Engineer: The target is the bacterial biotin carboxyl carrier protein of acetyl-CoA carboxylase: MELESIIKLIKAVSESSVTNFEFEEENIKLVLEKNIATQMISAAPASIQQQIAEQSVCSQSINEDKKIVKSILVGVFYSASRPEEAPFVKIGDTVKRGQIIGIIEAMKLMNEIECDCDGIVEEILVNDGDMVEYGQPLFRIKEV

The starting design is a 63-residue minibinder: SSYEEEIIKILLNMSDEDLKKVARAIFKALEKLLEENPDKEEEIKKIHQIFTKAFKIVFKKKS

Backbone model:
Amino acid sequence: MELESIIKLIKAVSESSVTNFEFEEENIKLVLEKNIATQMISAAPASIQQQIAEQSVCSQSINEDKKIVKSILVGVFYSASRPEEAPFVKIGDTVKRGQIIGIIEAMKLMNEIECDCDGIVEEILVNDGDMVEYGQPLFRIKEV
Amino acid sequence: SSYEEEIIKILLNMSDEDLKKVARAIFKALEKLLEENPDKEEEIKKIHQIFTKAFKIVFKKKS
Repeated sequence: MELESIIKLIKAVSESSVTNFEFEEENIKLVLEKNIATQMISAAPASIQQQIAEQSVCSQSINEDKKIVKSILVGVFYSASRPEEAPFVKIGDTVKRGQIIGIIEAMKLMNEIECDCDGIVEEILVNDGDMVEYGQPLFRIKEV
Repeated sequence: SSYEEEIIKILLNMSDEDLKKVARAIFKALEKLLEENPDKEEEIKKIHQIFTKAFKIVFKKKS
């Protein structure tokens, strides 16, 4: 598959507004053609979900100090550079912006995850060897 | 790099939910291409790096 073919695929997906796109199979072309109608009704469920997430049920000003470090790609998460090595960070460790805190492996490429803030690792949301997706939360950092 | 800018432009117009699905689709397709075409490993890895960088830029702009 050539780079131009992949760009064409992305343009088709952008125009069709994919909402229930599941790669059950290798039939990517078939799924992209079905999602054109979704653009017309996409507003309502997201609004309700955002409202609930923001609501005052949890008056959690502490959560405003929390930053979520998310995956920038699809692959396998590792907390250390080698299986026998200690993790880059542990819960309770102090981290700085630009510090490597994990790795996402895809296609034999190791993509280092940098912390995007200064803080303390409050929670690690994934385990070694877990498959992660774009935008998936990996770490919760208490900003300092 | 001109491909990178086109990809970024297209992705910026997508919802976060669509971005997740497209990312899954693209990276799975690239993995399959590598399995079917091991002799083109470097070309396929270059394409992967282009998409990875584009998604990173889009993610930062939308956050």

Where does it sit?

Analyst: Its three helices meet the target's N-terminal helix, around L3, I6, I7 and I10, and a second target patch including L73, V74, M107, L109 and Y134. All structures and binding effects here are computed, not measured.

Engineer: The start is our incumbent, the design each swap is made on. L19Y in helix 2 replaces a leucine grazing target Y134, and T52S in helix 3 a threonine against target L73. Upgrade or downgrade?

Analyst: A predicted downgrade. The mutant cannot be placed reliably, so the cause is unclear.

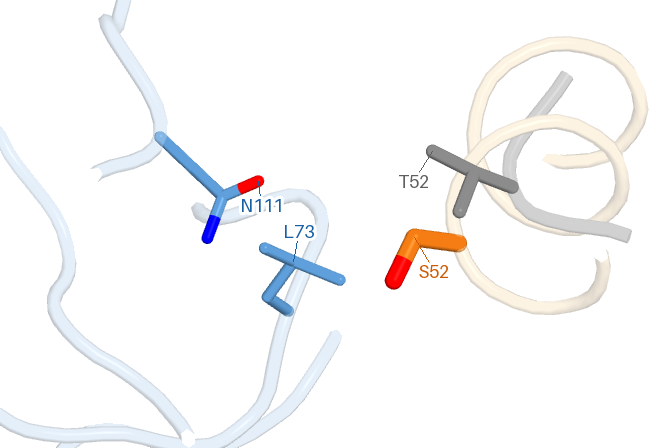
T52S beside target L73 and N111, with the old side chain gray, the new orange and target residues blue. These views use one predicted model apiece and draw its polar contacts as dashes; the discussion ignores those that don't recur across predictions.

Engineer: Next are Y3W, K20V and H48Y, one per helix. Y3 touches target L3, E4 and I7, K20 grazes target Y134, and H48 meets target A106, M107 and L109. Which way does affinity move?

Analyst: Predicted affinity stays put. W3 loses a hydrogen bond to target E4, V20 rests on target Y134, and Y48 keeps the same partners. Loss and gain may cancel.

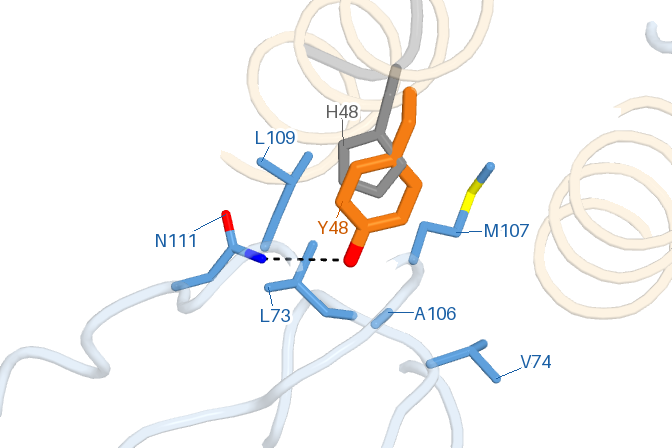
H48Y near target A106, M107 and L109.

Engineer: In helix 2, K21 hydrogen-bonds to the target's T19 backbone, and F27 lies against target L73 and V74. Do K21R and F27Y make a stronger or weaker candidate?

Analyst: Neither; it is modelled as equivalent. The pose shifts, but R21 bonds to the target's V18 backbone and Y27 keeps both partners, suggesting an even trade.

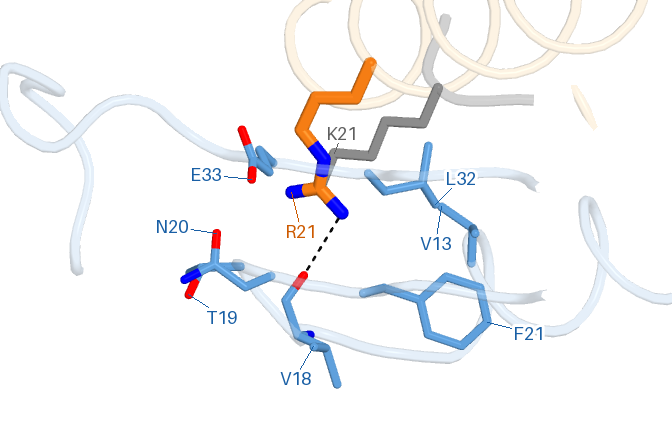
K21R near target V18 and T19.

Engineer: Also in helix 2, A23 touches target Y134 and I26 target I10. Are A23F and I26M predicted to strengthen or weaken binding?

Analyst: Predicted to weaken it. No dependable pose emerges, though a ring may be too bulky for alanine's space.

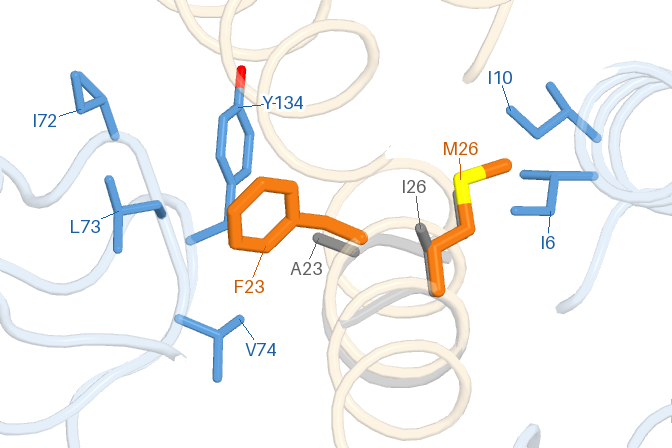
I26M and A23F overlaid on the earlier pose, near target I10 and Y134.

Engineer: A25 in helix 2 meets target F21 and F23, and I47 in helix 3 meets target L3 and I6. Is A25S with I47V an upgrade or a downgrade?

Analyst: A sideways move in the predictions. The placement is too uncertain for contacts to explain it.

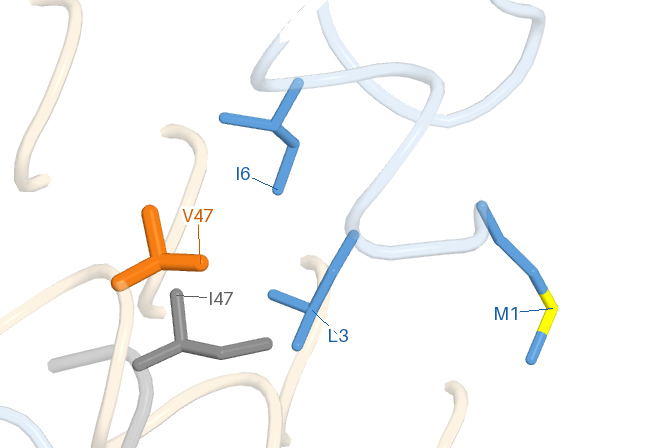
I47V near target M1, L3 and I6.

Engineer: Now F27Y, L33E and H48Y. F27 contacts target L73 and V74, L33 in helix 2 target M1, and H48 target A106, M107 and L109. Where does affinity go?

Analyst: Sharply upward, as computed, making this the incumbent. Y27 spans target V74, A106, M107 and M131, Y48 hydrogen-bonds to the target's V74 backbone, and E33 has no lasting partner. Tyrosine may suit this patch by combining a packing ring with a hydroxyl for exposed backbone, but no swap is isolated.

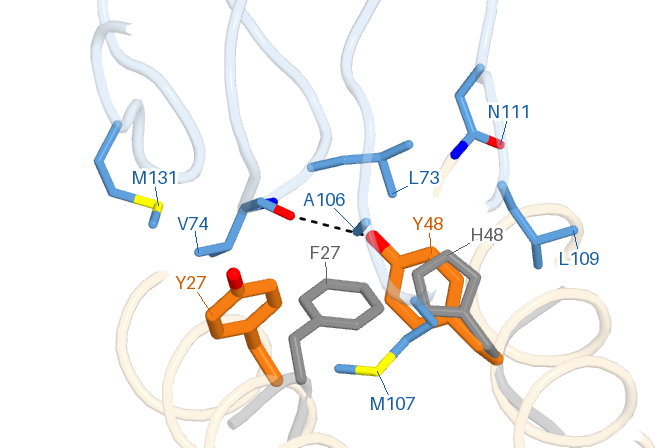
H48Y and F27Y among target V74, A106, M107 and M131.

Engineer: E33 is now free, while in helix 3, E41 forms a salt bridge with target K108 and K56 touches target I72. Stronger or weaker with E33A, E41A and K56R?

Analyst: Weaker, by prediction. A33 grazes target I28 and R56 keeps its partner, but the bridge disappears and the pose shifts, drawing Y27 off target A106 and M107. Either loss could be responsible.

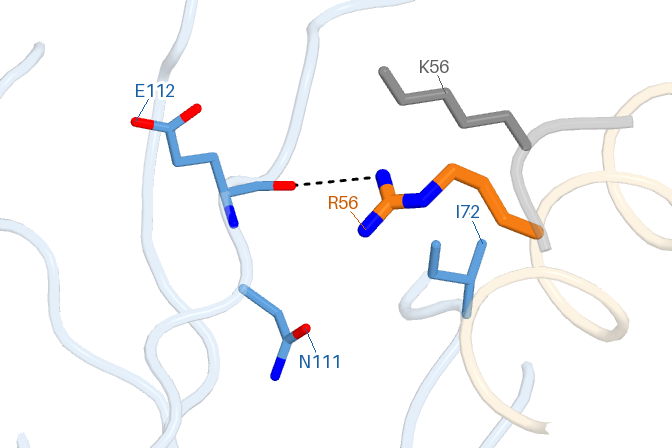
K56R near target I72, N111 and E112.

Engineer: In helix 3, K45 lies along target K108 and L109, and F51 against target I10, with target I6 too. Do K45R and F51D strengthen or weaken binding?

Analyst: They are predicted to weaken it greatly, with no trustworthy pose. Burying aspartate's charge against isoleucines is a plausible cause, though K45R may contribute.

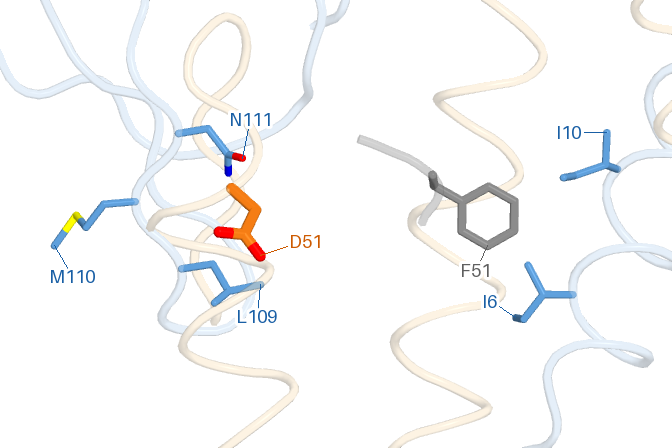
F51D overlaid on the earlier pose, near target I6 and I10.

Engineer: Further along helix 3, T52 touches target L73 and F59 target I72. Upgrade or downgrade with T52V and F59H?

Analyst: A predicted upgrade, and the new incumbent. Both contacts survive, while V52 adds target N111 and H59 hydrogen-bonds to target D116. Valine probably suits the neighbouring leucine, and histidine offers a donor that phenylalanine lacks; either could help.

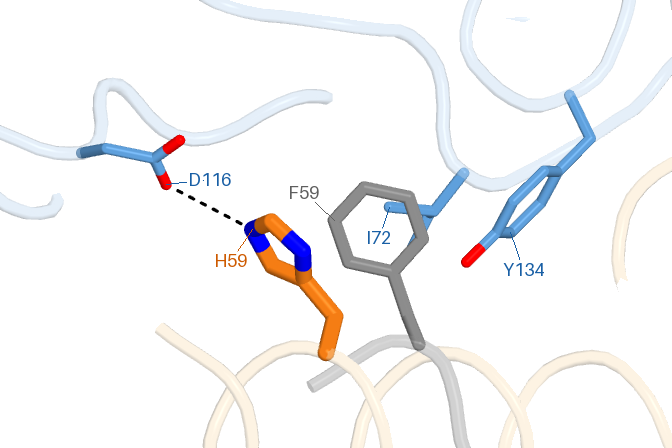
F59H near target I72 and D116.

Engineer: L11 in helix 1 has no stable target contact, and R24 in helix 2 makes a salt bridge with target E133. Which way does affinity move with L11K and R24M?

Analyst: Downward, as modelled, and the pose changes. K11 finds no partner, while M24 touches target V74 and E133, probably a poor substitute for paired charges.

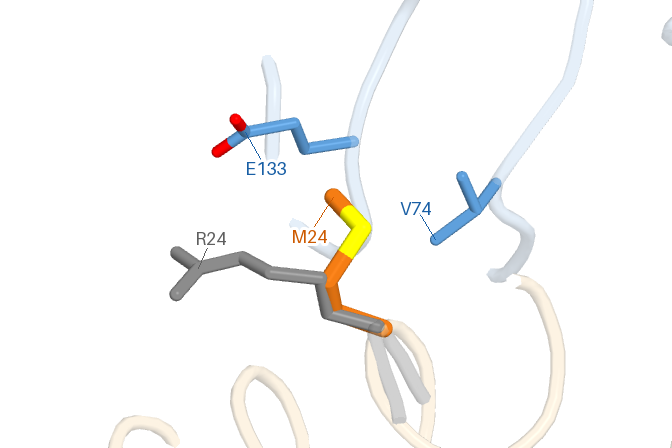
R24M near target V74 and E133, with the old binder overlaid on the new pose.

Engineer: In helix 1, neither Y3 nor E6 currently holds a target contact. Is the mutant with Y3Q and E6L stronger or weaker?

Analyst: It is expected to be equivalent. Q3 reaches target L3 and I7, and L6 also meets target I7, but this extra packing apparently adds little.

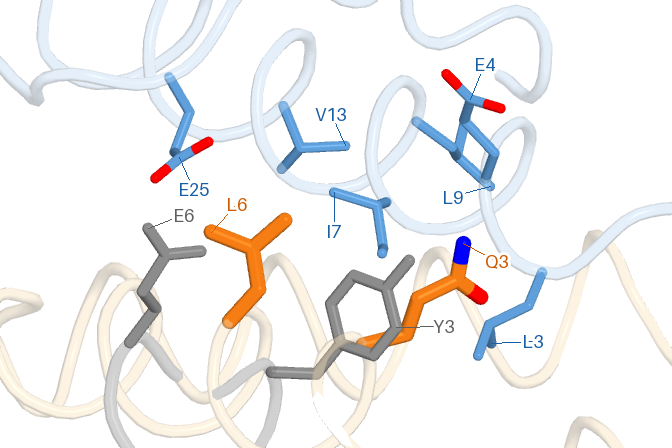
Y3Q and E6L near target L3, E4 and I7.

Engineer: E6I changes that same free glutamate, and A23F the alanine against target Y134. Do they strengthen or weaken binding?

Analyst: They are predicted to weaken it severely. Binder I6 only brushes target I7, F23 lies on target L73 and V74, and Y27 loses target M131. Both mutants containing A23F fare worse, suggesting crowding, although each carries another swap.

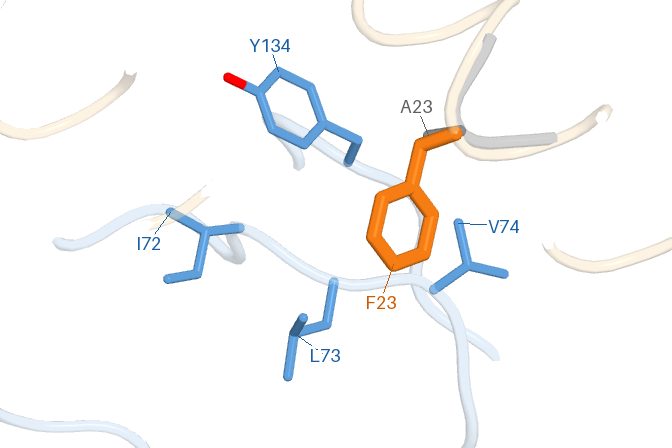
A23F near target L73, V74 and Y134, with the old binder overlaid on the new pose.

Engineer: K28 in helix 2 grazes target E25, and F51 rests on target I10. Are K28V and F51V an upgrade or a downgrade?

Analyst: A computed upgrade, so both join the incumbent. V28 has no lasting partner and V51 only brushes target I6. Elsewhere, binder I7 gains target I10, A25 gains target L9, and E31 hydrogen-bonds to the target's M107 backbone. Smaller side chains may let the helices settle better.

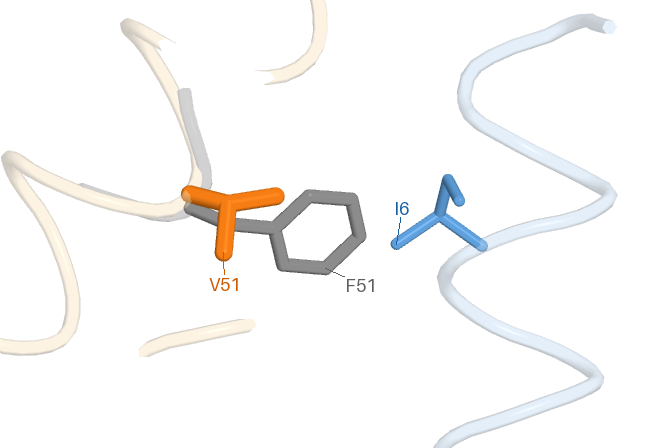
F51V near target I6, with the old binder overlaid on the new pose.

Engineer: Binder I7 in helix 1 meets target I7 and I10, and K20 meets target Y134. Where does affinity go with I7L and K20A?

Analyst: Nowhere much, in the predictions. L7 merely grazes target I10, and A20 retains target Y134. A new hydrogen bond from K56 to the target's E112 backbone may offset the looser packing.

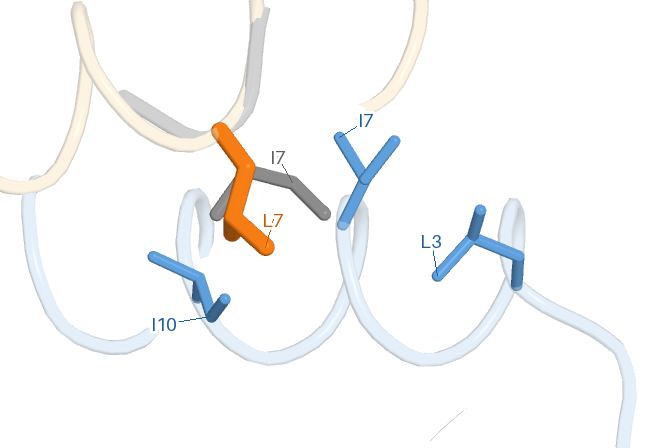
I7L near target L3, I7 and I10.

Engineer: L11 now brushes target I10, and I47 touches target E2, L3 and I6. Stronger or weaker with L11V and I47V?

Analyst: Neither, as modelled. V11 still brushes target I10 and V47 keeps target L3 and I6, so valine seems sufficient for these nonpolar contacts.

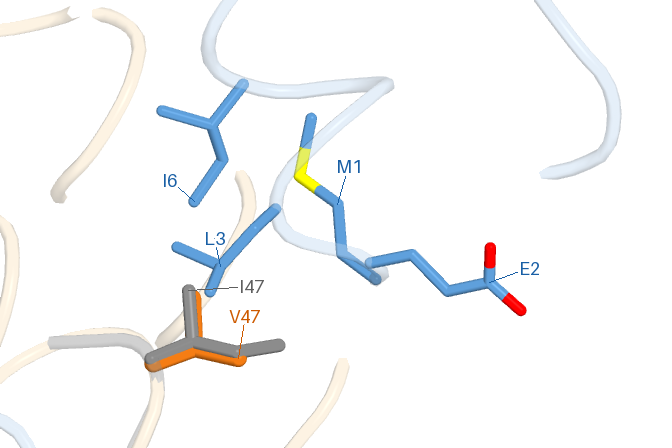
I47V near target E2, L3 and I6.

Engineer: E33 now lies against target M1, and V52 against target L73 and N111. Do E33V and V52L strengthen or weaken binding?

Analyst: Predicted binding is much weaker. Both positions keep their partners, but H59 loses its bond to target D116. The longer leucine might displace helix 3, though E33V could also matter.

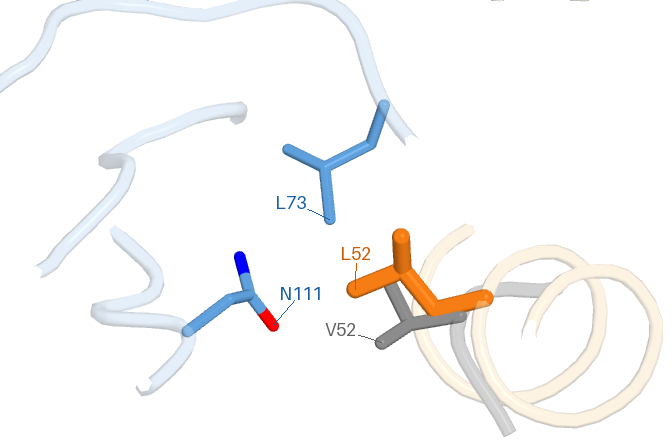
V52L near target L73 and N111.

Engineer: Y27 covers target V74, A106, M107 and M131, and Y48 target A106, M107 and L109. Is reverting them, with Y27F and Y48H, an upgrade or a downgrade?

Analyst: A large predicted downgrade. F27 keeps its partners, but H48 lacks target L109 and E31 loses its backbone bond to target M107. The tyrosines appear to support the surrounding interface, though their individual shares are unknown.

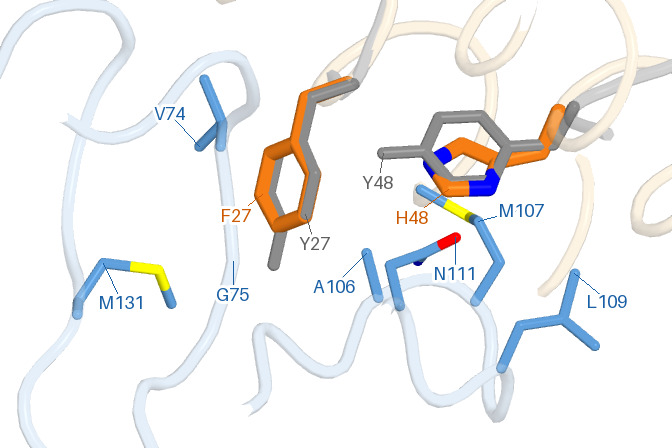
Y27F and Y48H among target V74, A106, M107 and L109.

Engineer: Y3 now touches target L3 and I7 and hydrogen-bonds to target E4. In helix 2, K21 meets target F21, and L30 target I6 and M107. Which way does affinity move with Y3L, K21W and L30I?

Analyst: Steeply downward, as computed. Binder L3 keeps the packing without the bond, W21 moves to target L32, E33 and K34, and I30 trades target I6 for M1. E31 also loses its backbone bond, so several losses may add up.

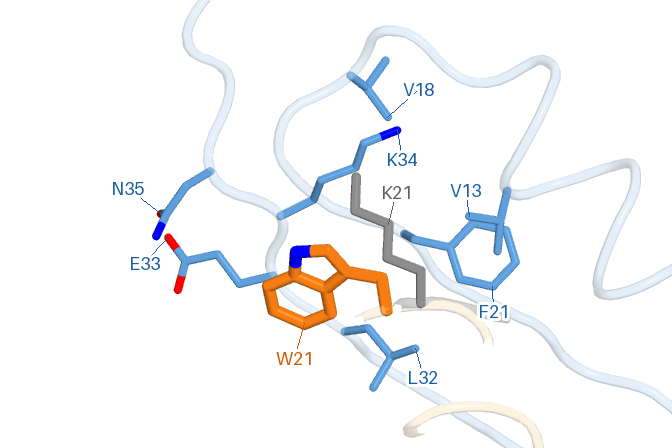
K21W near target F21, L32, E33 and K34.

Engineer: Which design comes out best?

Analyst: The incumbent carrying F27Y, K28V, L33E, H48Y, F51V, T52V and F59H. It has a confidently modelled interface and is predicted to bind far better than the start: SSYEEEIIKILLNMSDEDLKKVARAIYVALEKELEENPDKEEEIKKIYQIVVKAFKIVHKKKS

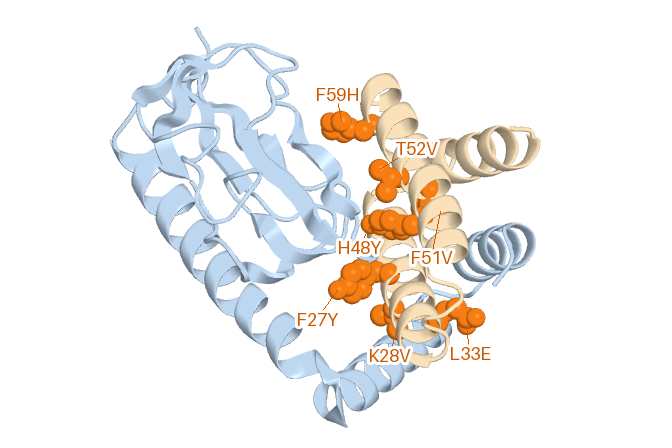
The final complex, with the target pale blue, the binder pale orange and changed side chains as orange spheres.

Engineer: What does this target want from a binder?

Analyst: The predictions favor tyrosines at binder positions 27 and 48 around target A106 and M107, and nonpolar side chains at 7, 10, 26, 30 and 47 along the target's N-terminal helix. They favor polar partners around that core: R24 for target E133, E41 for target K108, H59 for target D116, and E31 for the target's M107 backbone.

Since the swaps come in groups, single-position rules remain inferences. Still, the predictions lean toward alanine at 23 and valine at 51 and 52, and away from extra bulk at 23 or 52, a charge at 51, or breaking either of those salt bridges.